Target, a DUF302 domain-containing protein from Gammaproteobacteria: MYCVMTTEKTFEQACEALSITVTSIPFGVLHIHDLGATLRSKGFDFAEECRVFEVCGPGDASRVLAADMRLNMALPCRISVFTEQGQVKIGMIEPVYLLSCLTDDAAIQTVAAEVQAKLTRAIEQAAQ

Starting antibody Fv: VH: EVQLVESGGGLVQPGGSLRLSCAASGFTFDDYFMHWVRQAPGKGLEWVASINVWGGDTYYADSVKGRFTISADTSKNTAYLQMNSLRAEDTAVYYCARQDLVDLDYWGQGTLVTVSS VL: DIQMTQSPSSLSASVGDRVTITCRASQRKPYGNFIAWYQQKPGKAPKLLIYSANKLHSGVPSRFSGSRSGTDFTLTISSLQPEDFATYYCQQLHRNNRITFGQGTKVEIK

Co-folded model of the target and the binder:
């Protein structure tokens, strides 16, 4: 269900590494949400770091949407870098798990498995 | 079997132009960055350019920026390097290479470009 | 800009020797495990040996190993074989998929 890895990198180092590995597979980084900073700017006492990367392989997204346009609501893929219990972590909800909750289409499940393999390698490389 | 085959090298005069091709097979071409790397006679490797095949984003070494254009044709599984305003220092063997994550895992055999009058 | 300084530029060794080649990045990169090592024989394209600083590419003999200490990266051949006489290059991947190579180390038979 989750793909989460712990890293010895600092939070900022992990974010930079992930940006490099995602663009190298290649995927685009469409947007980065700094949820931690946003919550703190709104006055919440939020001590952890949390940054969410929206990432997209356009060819893979095109294949998914050609098969079922409603799946746009589950895209783009999101990878988070965050702190928890004194550790820096990089993780995502597995695309295979997420899309299996929404459809039984074998072609979409095949694309989800390909995307999951690519993103898992990018997360692993970034965390090392 | 992953294969990369370069072609289009040859002798050209300074100021001239040449287009190199890299024919790819054995993998899903659209899923990779492709690179050109050159090696002048008796010298080391020098990175030249890269392209995100599907997305079309391109990057260049400072030594070639403005003169060289990398491109790809997904219908032909082929990457190209258009080289304009060629100089003697562009004389090299030009390799194409596939990027797998953070490294160049497959290379072509290279094609020789000689720039001389 | 990050430069890779490789040493030595050449070395002579005998079959069975332990050989060490060092590559130093000009700047600290905390994520510097984006280092690869390549072997090139005369007239041939480079071949990938080591990726991520210390991982063997498929089919590469176990006598090859890589390590990192800070900005220093090392390729080691534990017992040099006749087919290992070649030129070796380190490589670093940077943002925007830009690449830099070390200047190379030629390993010759003594």
């Amino acid at each position: 269900m989750y793909c989460v890895m712990t890293t010895e990198k600092t939070f900022e180092q992990a974010c930079e590494a992930l940006s490099i590995t995602v663009t190298s597979i290649p995927f685009g980084v469409l947007h980065i949400h700094d949820l931690g900073a946003t919550l703190r700017s709104k006055g919440f006492d939020f001590a952890e770091e949390c940054r969410v990367f929206e990432v997209c392989g356009p060819g893979d997204a095109s294949r998914v949407l050609a098969a079922d346009m409603r799946l746009n609501m589950a895209l783009p893929c999101r990878i988070s870098v965050f702190t928890e219990q004194g550790q820096v972590k990089i993780g995502m909800i597995e695309p295979v798990y997420l899309l299996s909750c929404l459809t039984d289409d074998a072609a979409i499940q095949t694309v989800a498995a390909e995307v999951q393999a690519k993103l898992t390698r990018a997360i692993e490389q970034a965390a090392q | 079997e992953v294969q990369l085959v370069e072609s289009g090298g040859g002798l050209v005069q300074p100021g001239g132009s040449l287009r190199l091709s890299c024919a790819a097979s054995g993998f899903t071409f659209d899923d990779y960055f492709m690179h050109w790397v050159r090696q002048a006679p008796g010298k080391g490797l020098e990175w030249v350019a890269s392209i995100n095949v599907w997305g079309g984003d391109t990057y260049y070494a400072d030594s070639v920026k403005g003169r060289f254009t990398i491109s790809a044709d997904t219908s032909k599984n082929t990457a190209y390097l258009q080289m304009n305003s060629l100089r003697a220092e562009d004389t090299a063997v030009y390799y194409c290479a596939r990027q797998d994550l953070v490294d160049l895992d497959y290379w072509g055999q290279g094609t020789l470009v000689t720039v001389s009058s | 800009d990050i430069q890779m300084t490789q040493s030595p530029s050449s070395l002579s060794a005998s079959v069975g020797d332990r050989v060490t080649i060092t590559c130093r990045a000009s700047q600290r990169k905390p994520y510097g495990n984006f280092i690869a090592w390549y072997q090139q024989k005369p007239g041939k394209a480079p071949k990938l040996l080591i990726y991520s600083a210390n991982k063997l590419h498929s089919g590469v003999p176990s006598r090859f190993s890589g390590s990192r200490s800070g900005t220093d990266f090392t390729l080691t051949i534990s017992s040099l074989q006749p087919e290992d006489f070649a030129t070796y290059y380190c490589q670093q991947l940077h943002r925007n998929n830009r690449i830099t190579f070390g200047q190379g180390t030629k390993v010759e038979i003594k």

The site is mostly helical. One stretch runs from Gln13 to Ile25, with Lys9 and Pro26 in the flanking loops. Another carries Lys118, Arg121, Ala122 and Gln125, with Gln128 just beyond, and Pro58 and Gly59 form a further patch. Antibody residues are tagged HC or LC for heavy or light chain and numbered sequentially along each, while untagged residues are the target's.

All the structures here are modeled, and every verdict on binding is a prediction drawn from them, not a measurement. Each mutant is built on, and compared with, the best design so far, which I'll call the reference.

The first mutant is LC Pro30Ala, in CDR-L1, where the proline only grazes Gln13. Checked in silico, it looks like a binding downgrade. The model cannot place the mutant with confidence, and so faint a contact does little to explain why.

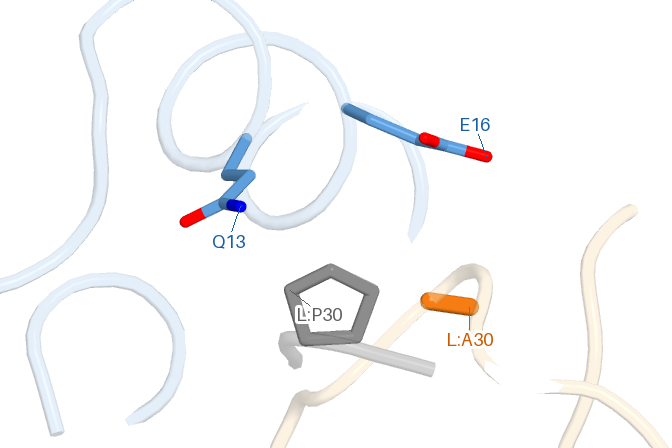
LC Pro30Ala near Gln13 and Glu16, laid onto the earlier design's pose, with the old side chain gray, the new one orange and target residues blue. Only one of the repeated predictions is pictured each time, with dashes for its possible hydrogen bonds; the description keeps to bonds found in a majority of the models.

LC Ile35Leu changes a CDR-L1 residue that has no lasting contact with the target. The predicted effect on binding is negative. No reliable pose emerges, so any explanation, such as altered support for the loop, is a guess.

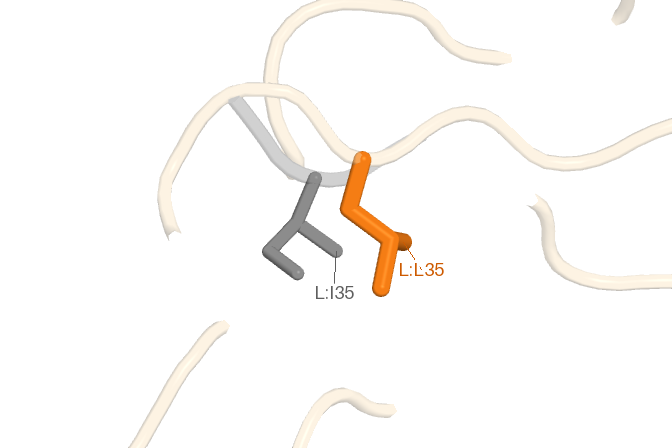
LC Ile35Leu, with no target residue close enough to draw.

HC Tyr32Phe/Asn52Thr comes with LC Asn97Tyr. HC Tyr32 brushes Pro26, HC Asn52 rests against it, and LC Asn97 hydrogen bonds to Ser24. It would seem that the trio leaves predicted affinity lower. The pose is uncertain; a bulky ring may suit the small polar contact poorly, but the edits can't be separated.

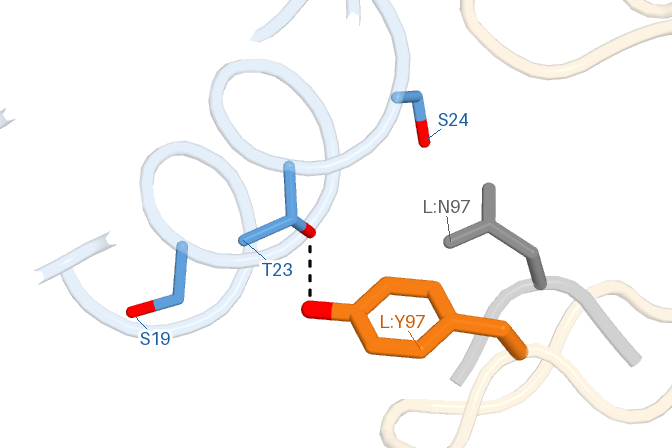
LC Asn97Tyr beside Ser19, Thr23 and Ser24.

HC Asp31Trp replaces the CDR-H1 aspartate that forms a salt bridge with Lys118. Per the model, binding moves downward. There is no dependable structure to inspect, but tryptophan cannot pair charges with lysine, making the lost bridge a likely cause.

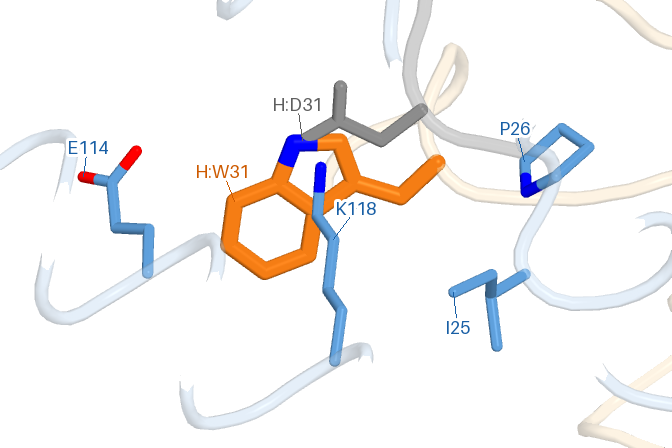
HC Asp31Trp with Ile25, Pro26, Glu114 and Lys118.

Next is HC Gln99Ala with LC Tyr31Gly/Ile35Leu. HC Gln99 hydrogen bonds to Ser24, LC Tyr31 lies against Glu16 and Ile20, and LC Ile35 has no regular partner. Once these are introduced, the modeled interaction weakens. No convincing pose is found, and the blame can't be assigned to any one edit.

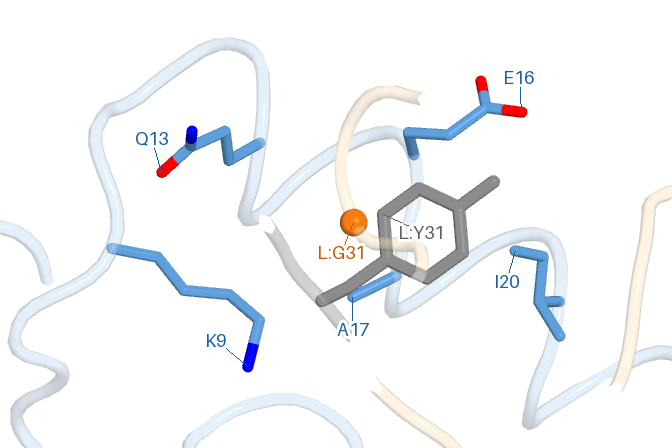
LC Tyr31Gly with Lys9, Gln13, Glu16, Ala17 and Ile20.

LC Lys55Tyr alters a CDR-L2 lysine that just reaches Gln128. It appears detrimental to predicted binding. The complex is again poorly defined, and that marginal contact offers no clear reason.

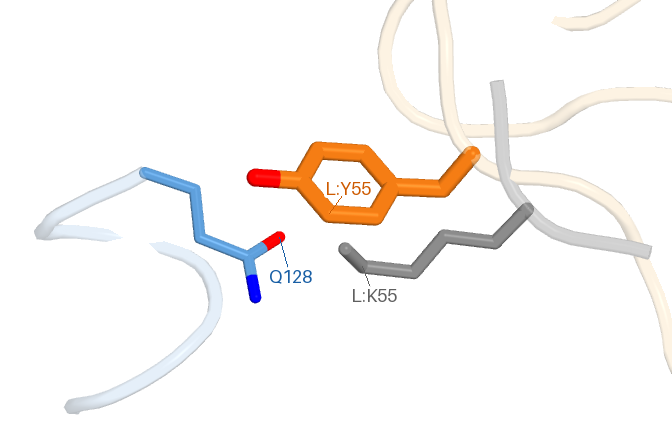
LC Lys55Tyr next to Gln128.

LC Phe34Met swaps the CDR-L1 ring that sits against Ala17, Ile20, Thr21 and Gln125. In silico, this looks like a binding upgrade, and it becomes the reference. Methionine keeps the first three contacts and gives up Gln125, which gains a hydrogen bond from the backbone of LC Asn33. A flexible hydrophobic chain may fit this helix face better while leaving the neighboring backbone room to approach.

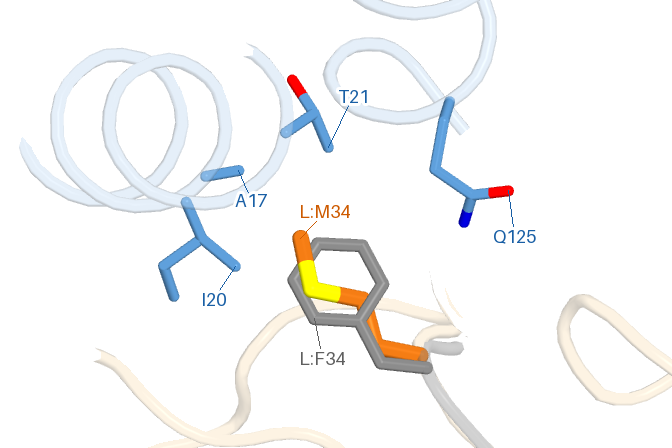
LC Phe34Met among Ala17, Ile20, Thr21 and Gln125.

HC Asp31Ser with LC Tyr31Arg/Ser52Ala changes, in order, the partner of Lys118, the ring on Glu16 and Ile20, and a hydroxyl bonded to Gln125. The computed effect on binding is strongly negative. No trustworthy pose results. Giving up a salt bridge and a hydrogen bond together is plausibly costly, though the arginine may contribute too.

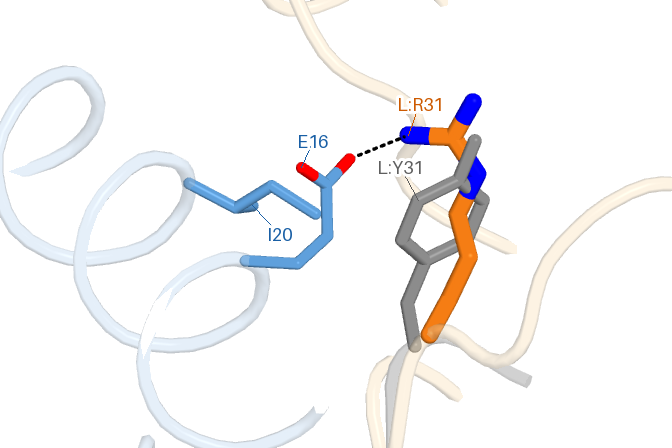
LC Tyr31Arg beside Glu16 and Ile20.

HC Leu101Pro with LC Arg95Ser/Asn97Leu involves both CDR3 loops. HC Leu101 leans on Arg121 and Gln125, LC Arg95 pairs with Glu16, and LC Asn97 bonds to Ser24. Predicted affinity would seem to end up much lower. The model settles on no firm pose, perhaps because two polar contacts are removed while proline constrains CDR-H3.

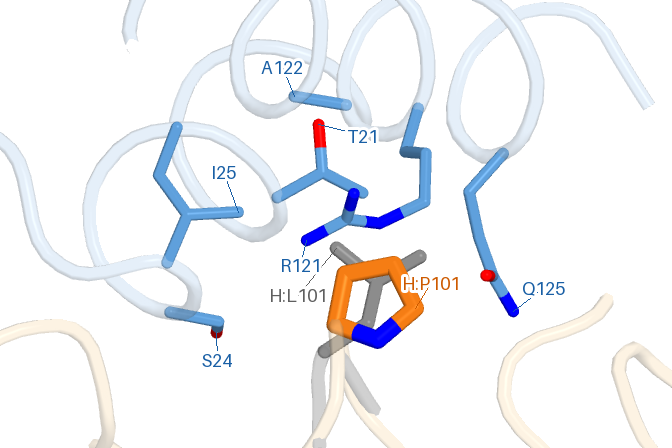
HC Leu101Pro with Thr21, Ser24, Ile25, Arg121, Ala122 and Gln125.

LC Pro30Ala returns, now alongside LC Met34, with the proline still only skimming Gln13. Per the model, binding moves upward, and the edit is kept. The alanine packs against Glu16. Since the same edit lost earlier, its value evidently depends on context; the methionine may let a less rigid loop settle closer to the helix.

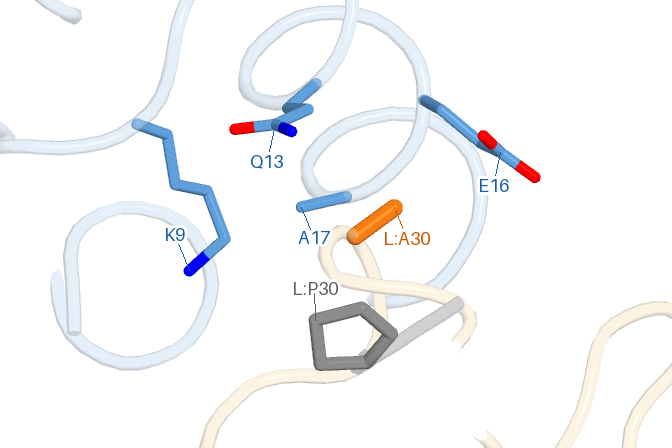
LC Pro30Ala with Lys9, Gln13, Glu16 and Ala17, the old binder laid onto the new pose.

HC Phe33Ser is combined with LC Ala30Ser/Leu93His. HC Phe33 covers Pro26, LC Ala30 meets Glu16, and LC Leu93 lightly touches Ile20 and Ser24. With these in place, the modeled interaction persists about unaltered, so the reference stays. LC Ser30 and LC His93 hydrogen bond to Glu16 and Ser24 respectively, but HC Ser33 hardly reaches Pro26, and Gln125 loses its contacts with HC Val102 and the LC Asn33 backbone. The gains and losses may simply cancel.

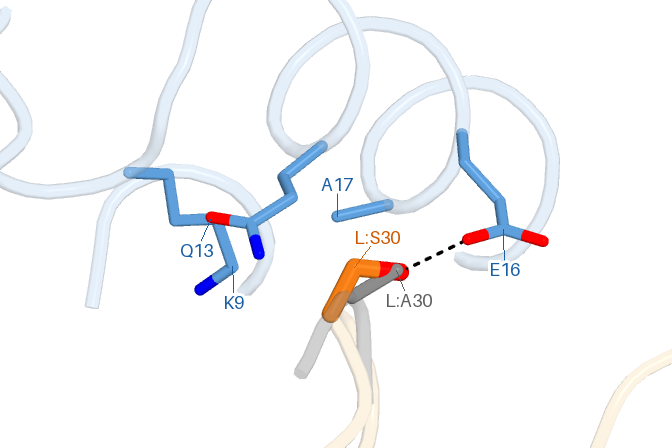
LC Ala30Ser with Lys9, Gln13, Glu16 and Ala17.

HC Phe33Val comes with LC Tyr31Gly/Ile35Leu. Going in, HC Phe33 is on Pro26, LC Tyr31 is on Ile20, and LC Ile35 makes no consistent contact. The set appears beneficial to predicted binding, and all three edits carry forward. Valine still packs on Pro26, glycine only brushes Lys9 and Ile20, leucine stays off the target, and LC Asn97 gains a hydrogen bond to the Thr23 backbone. Shedding two large rings may let the antibody reseat, though no edit can claim the credit, and both LC edits featured in earlier losses.

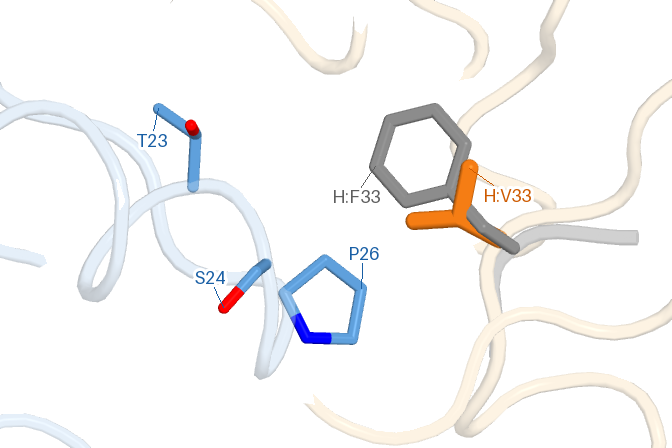
HC Phe33Val near Thr23, Ser24 and Pro26.

In HC Asp100Gly with LC Gly32Ser/Ser52Gln, the outgoing residues respectively pair with Arg121, graze Lys9 and bond to Gln125. Checked in silico, this looks like a major binding downgrade. LC Gln52 still bonds to Gln125 and packs on it, while LC Ser32 finds no partner. The salt bridges to both Arg121 and Lys118 vanish, as does HC Leu101's packing on Arg121, so a loosened grip on that helix is the likeliest reason.

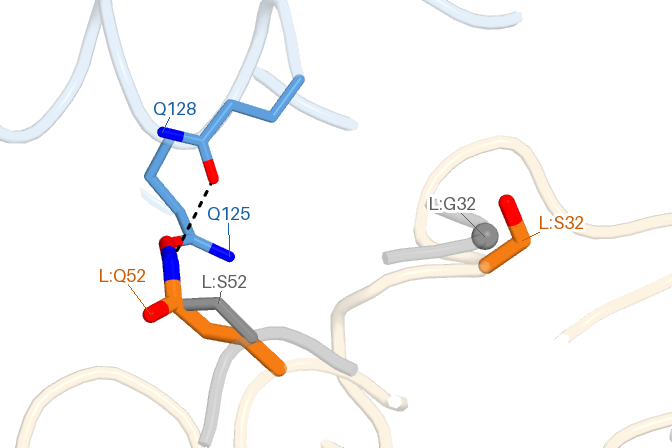
LC Ser52Gln and LC Gly32Ser, with Gln125 and Gln128.

HC Trp54Tyr joins LC Arg95Lys/Asn97Ser. HC Trp54 lies over Pro58 and Gly59, LC Arg95 makes a salt bridge to Glu16, and LC Asn97 bonds to the Thr23 backbone. The predicted effect on binding is negative. Tyrosine bonds to the Gly59 backbone but leaves Pro58, lysine moves to Ser19 and Ile20, and serine only skims Thr23 and Ser24. New hydrogen bonds elsewhere apparently don't make up for the losses. Note that keeping a positive charge doesn't keep the salt bridge.

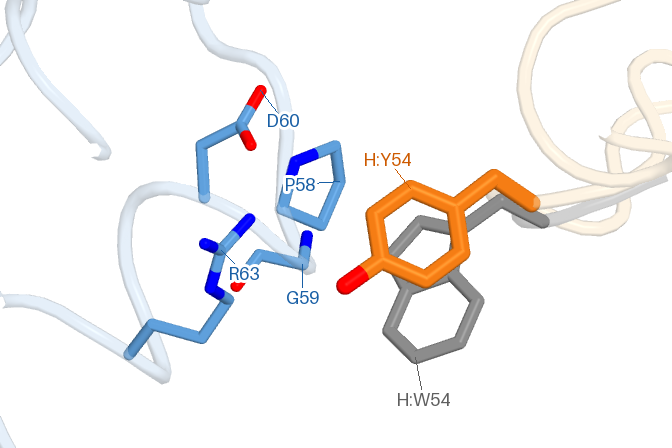
HC Trp54Tyr with Pro58, Gly59, Asp60 and Arg63.

Then comes HC Tyr32Ser with LC Asn33Phe/Leu93Gln. HC Tyr32 is at the edge of Pro26 and LC Leu93 packs on Ile20, while LC Asn33 bonds to Lys9 and the Gln125 backbone and rests on Gln128. This would seem to leave predicted affinity far lower. The serine loses touch, the glutamine stays on Ile20, and the phenylalanine packs on Gln13 instead of linking the two target segments. Losing that polar link probably hurts, and the Lys118 salt bridge disappears as well.

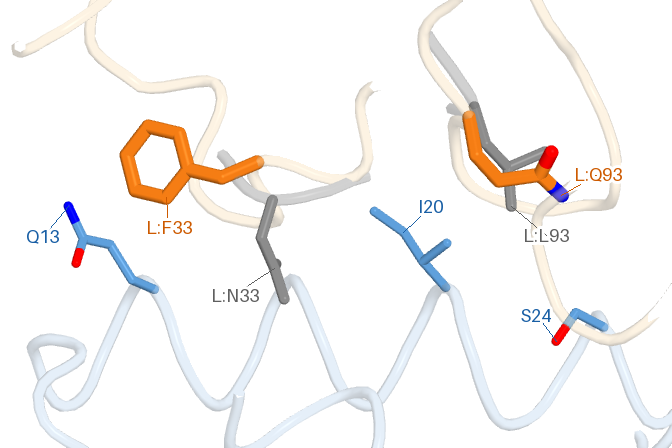
LC Asn33Phe and LC Leu93Gln with Gln13, Ile20 and Ser24, the old binder laid onto the new pose.

HC Asp30Ser/Asp103Ser with LC Gly32Asp changes two aspartates with no persistent target contact and a glycine that just meets Lys9. Per the model, binding moves upward, and this mutant becomes the reference. Neither serine engages the target, and the new aspartate makes only glancing contact with Lys9, Gln13 and Ala17. A better placement of charge is conceivable, but no new salt bridge appears and the contacts don't explain the gain.

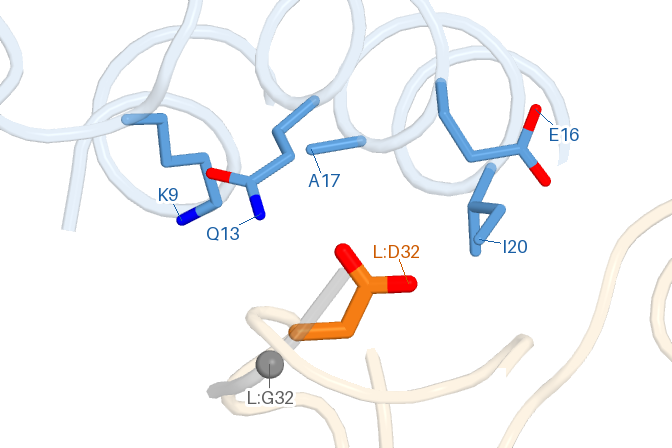
LC Gly32Asp with Lys9, Gln13, Glu16, Ala17 and Ile20.

That mutant is the best overall, with a confidently modeled interface and far better predicted binding than the start. It carries HC Asp30Ser/Phe33Val/Asp103Ser and LC Pro30Ala/Tyr31Gly/Gly32Asp/Phe34Met/Ile35Leu.

Final sequence: VH: EVQLVESGGGLVQPGGSLRLSCAASGFTFSDYVMHWVRQAPGKGLEWVASINVWGGDTYYADSVKGRFTISADTSKNTAYLQMNSLRAEDTAVYYCARQDLVSLDYWGQGTLVTVSS VL: DIQMTQSPSSLSASVGDRVTITCRASQRKAGDNMLAWYQQKPGKAPKLLIYSANKLHSGVPSRFSGSRSGTDFTLTISSLQPEDFATYYCQQLHRNNRITFGQGTKVEIK

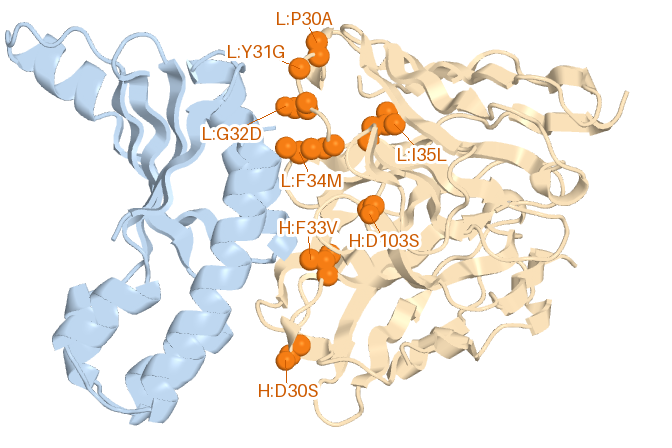
The final complex, target pale blue and binder pale orange, with side chains that differ from the start shown as orange spheres.

For this target, the predictions favor acidic residues at HC 31 and HC 100 facing Lys118 and Arg121, and arginine at LC 95 facing Glu16. Between those charges they favor moderately sized hydrophobic side chains: LC Met34 on Ala17, Ile20 and Thr21, LC Leu93 on Ile20, HC Val33 on Pro26, and HC Leu101 and HC Val102 on Gln125. HC Trp54 supplies a broad ring over Pro58 and Gly59. Compact polar residues complete the fit, with LC Asn33 and LC Ser52 bonding to Gln125 and LC Asn97 to the Thr23 backbone. Once LC Met34 is present, alanine is preferred to proline at LC 30.

The predictions argue against giving up the salt bridges or putting bulky hydrophobic residues at LC 33 and LC 97, and extra hydrogen bonds don't guarantee a gain. Much of this rests on grouped edits; the cleanest single-edit evidence is for keeping HC Asp31 and choosing LC Met34.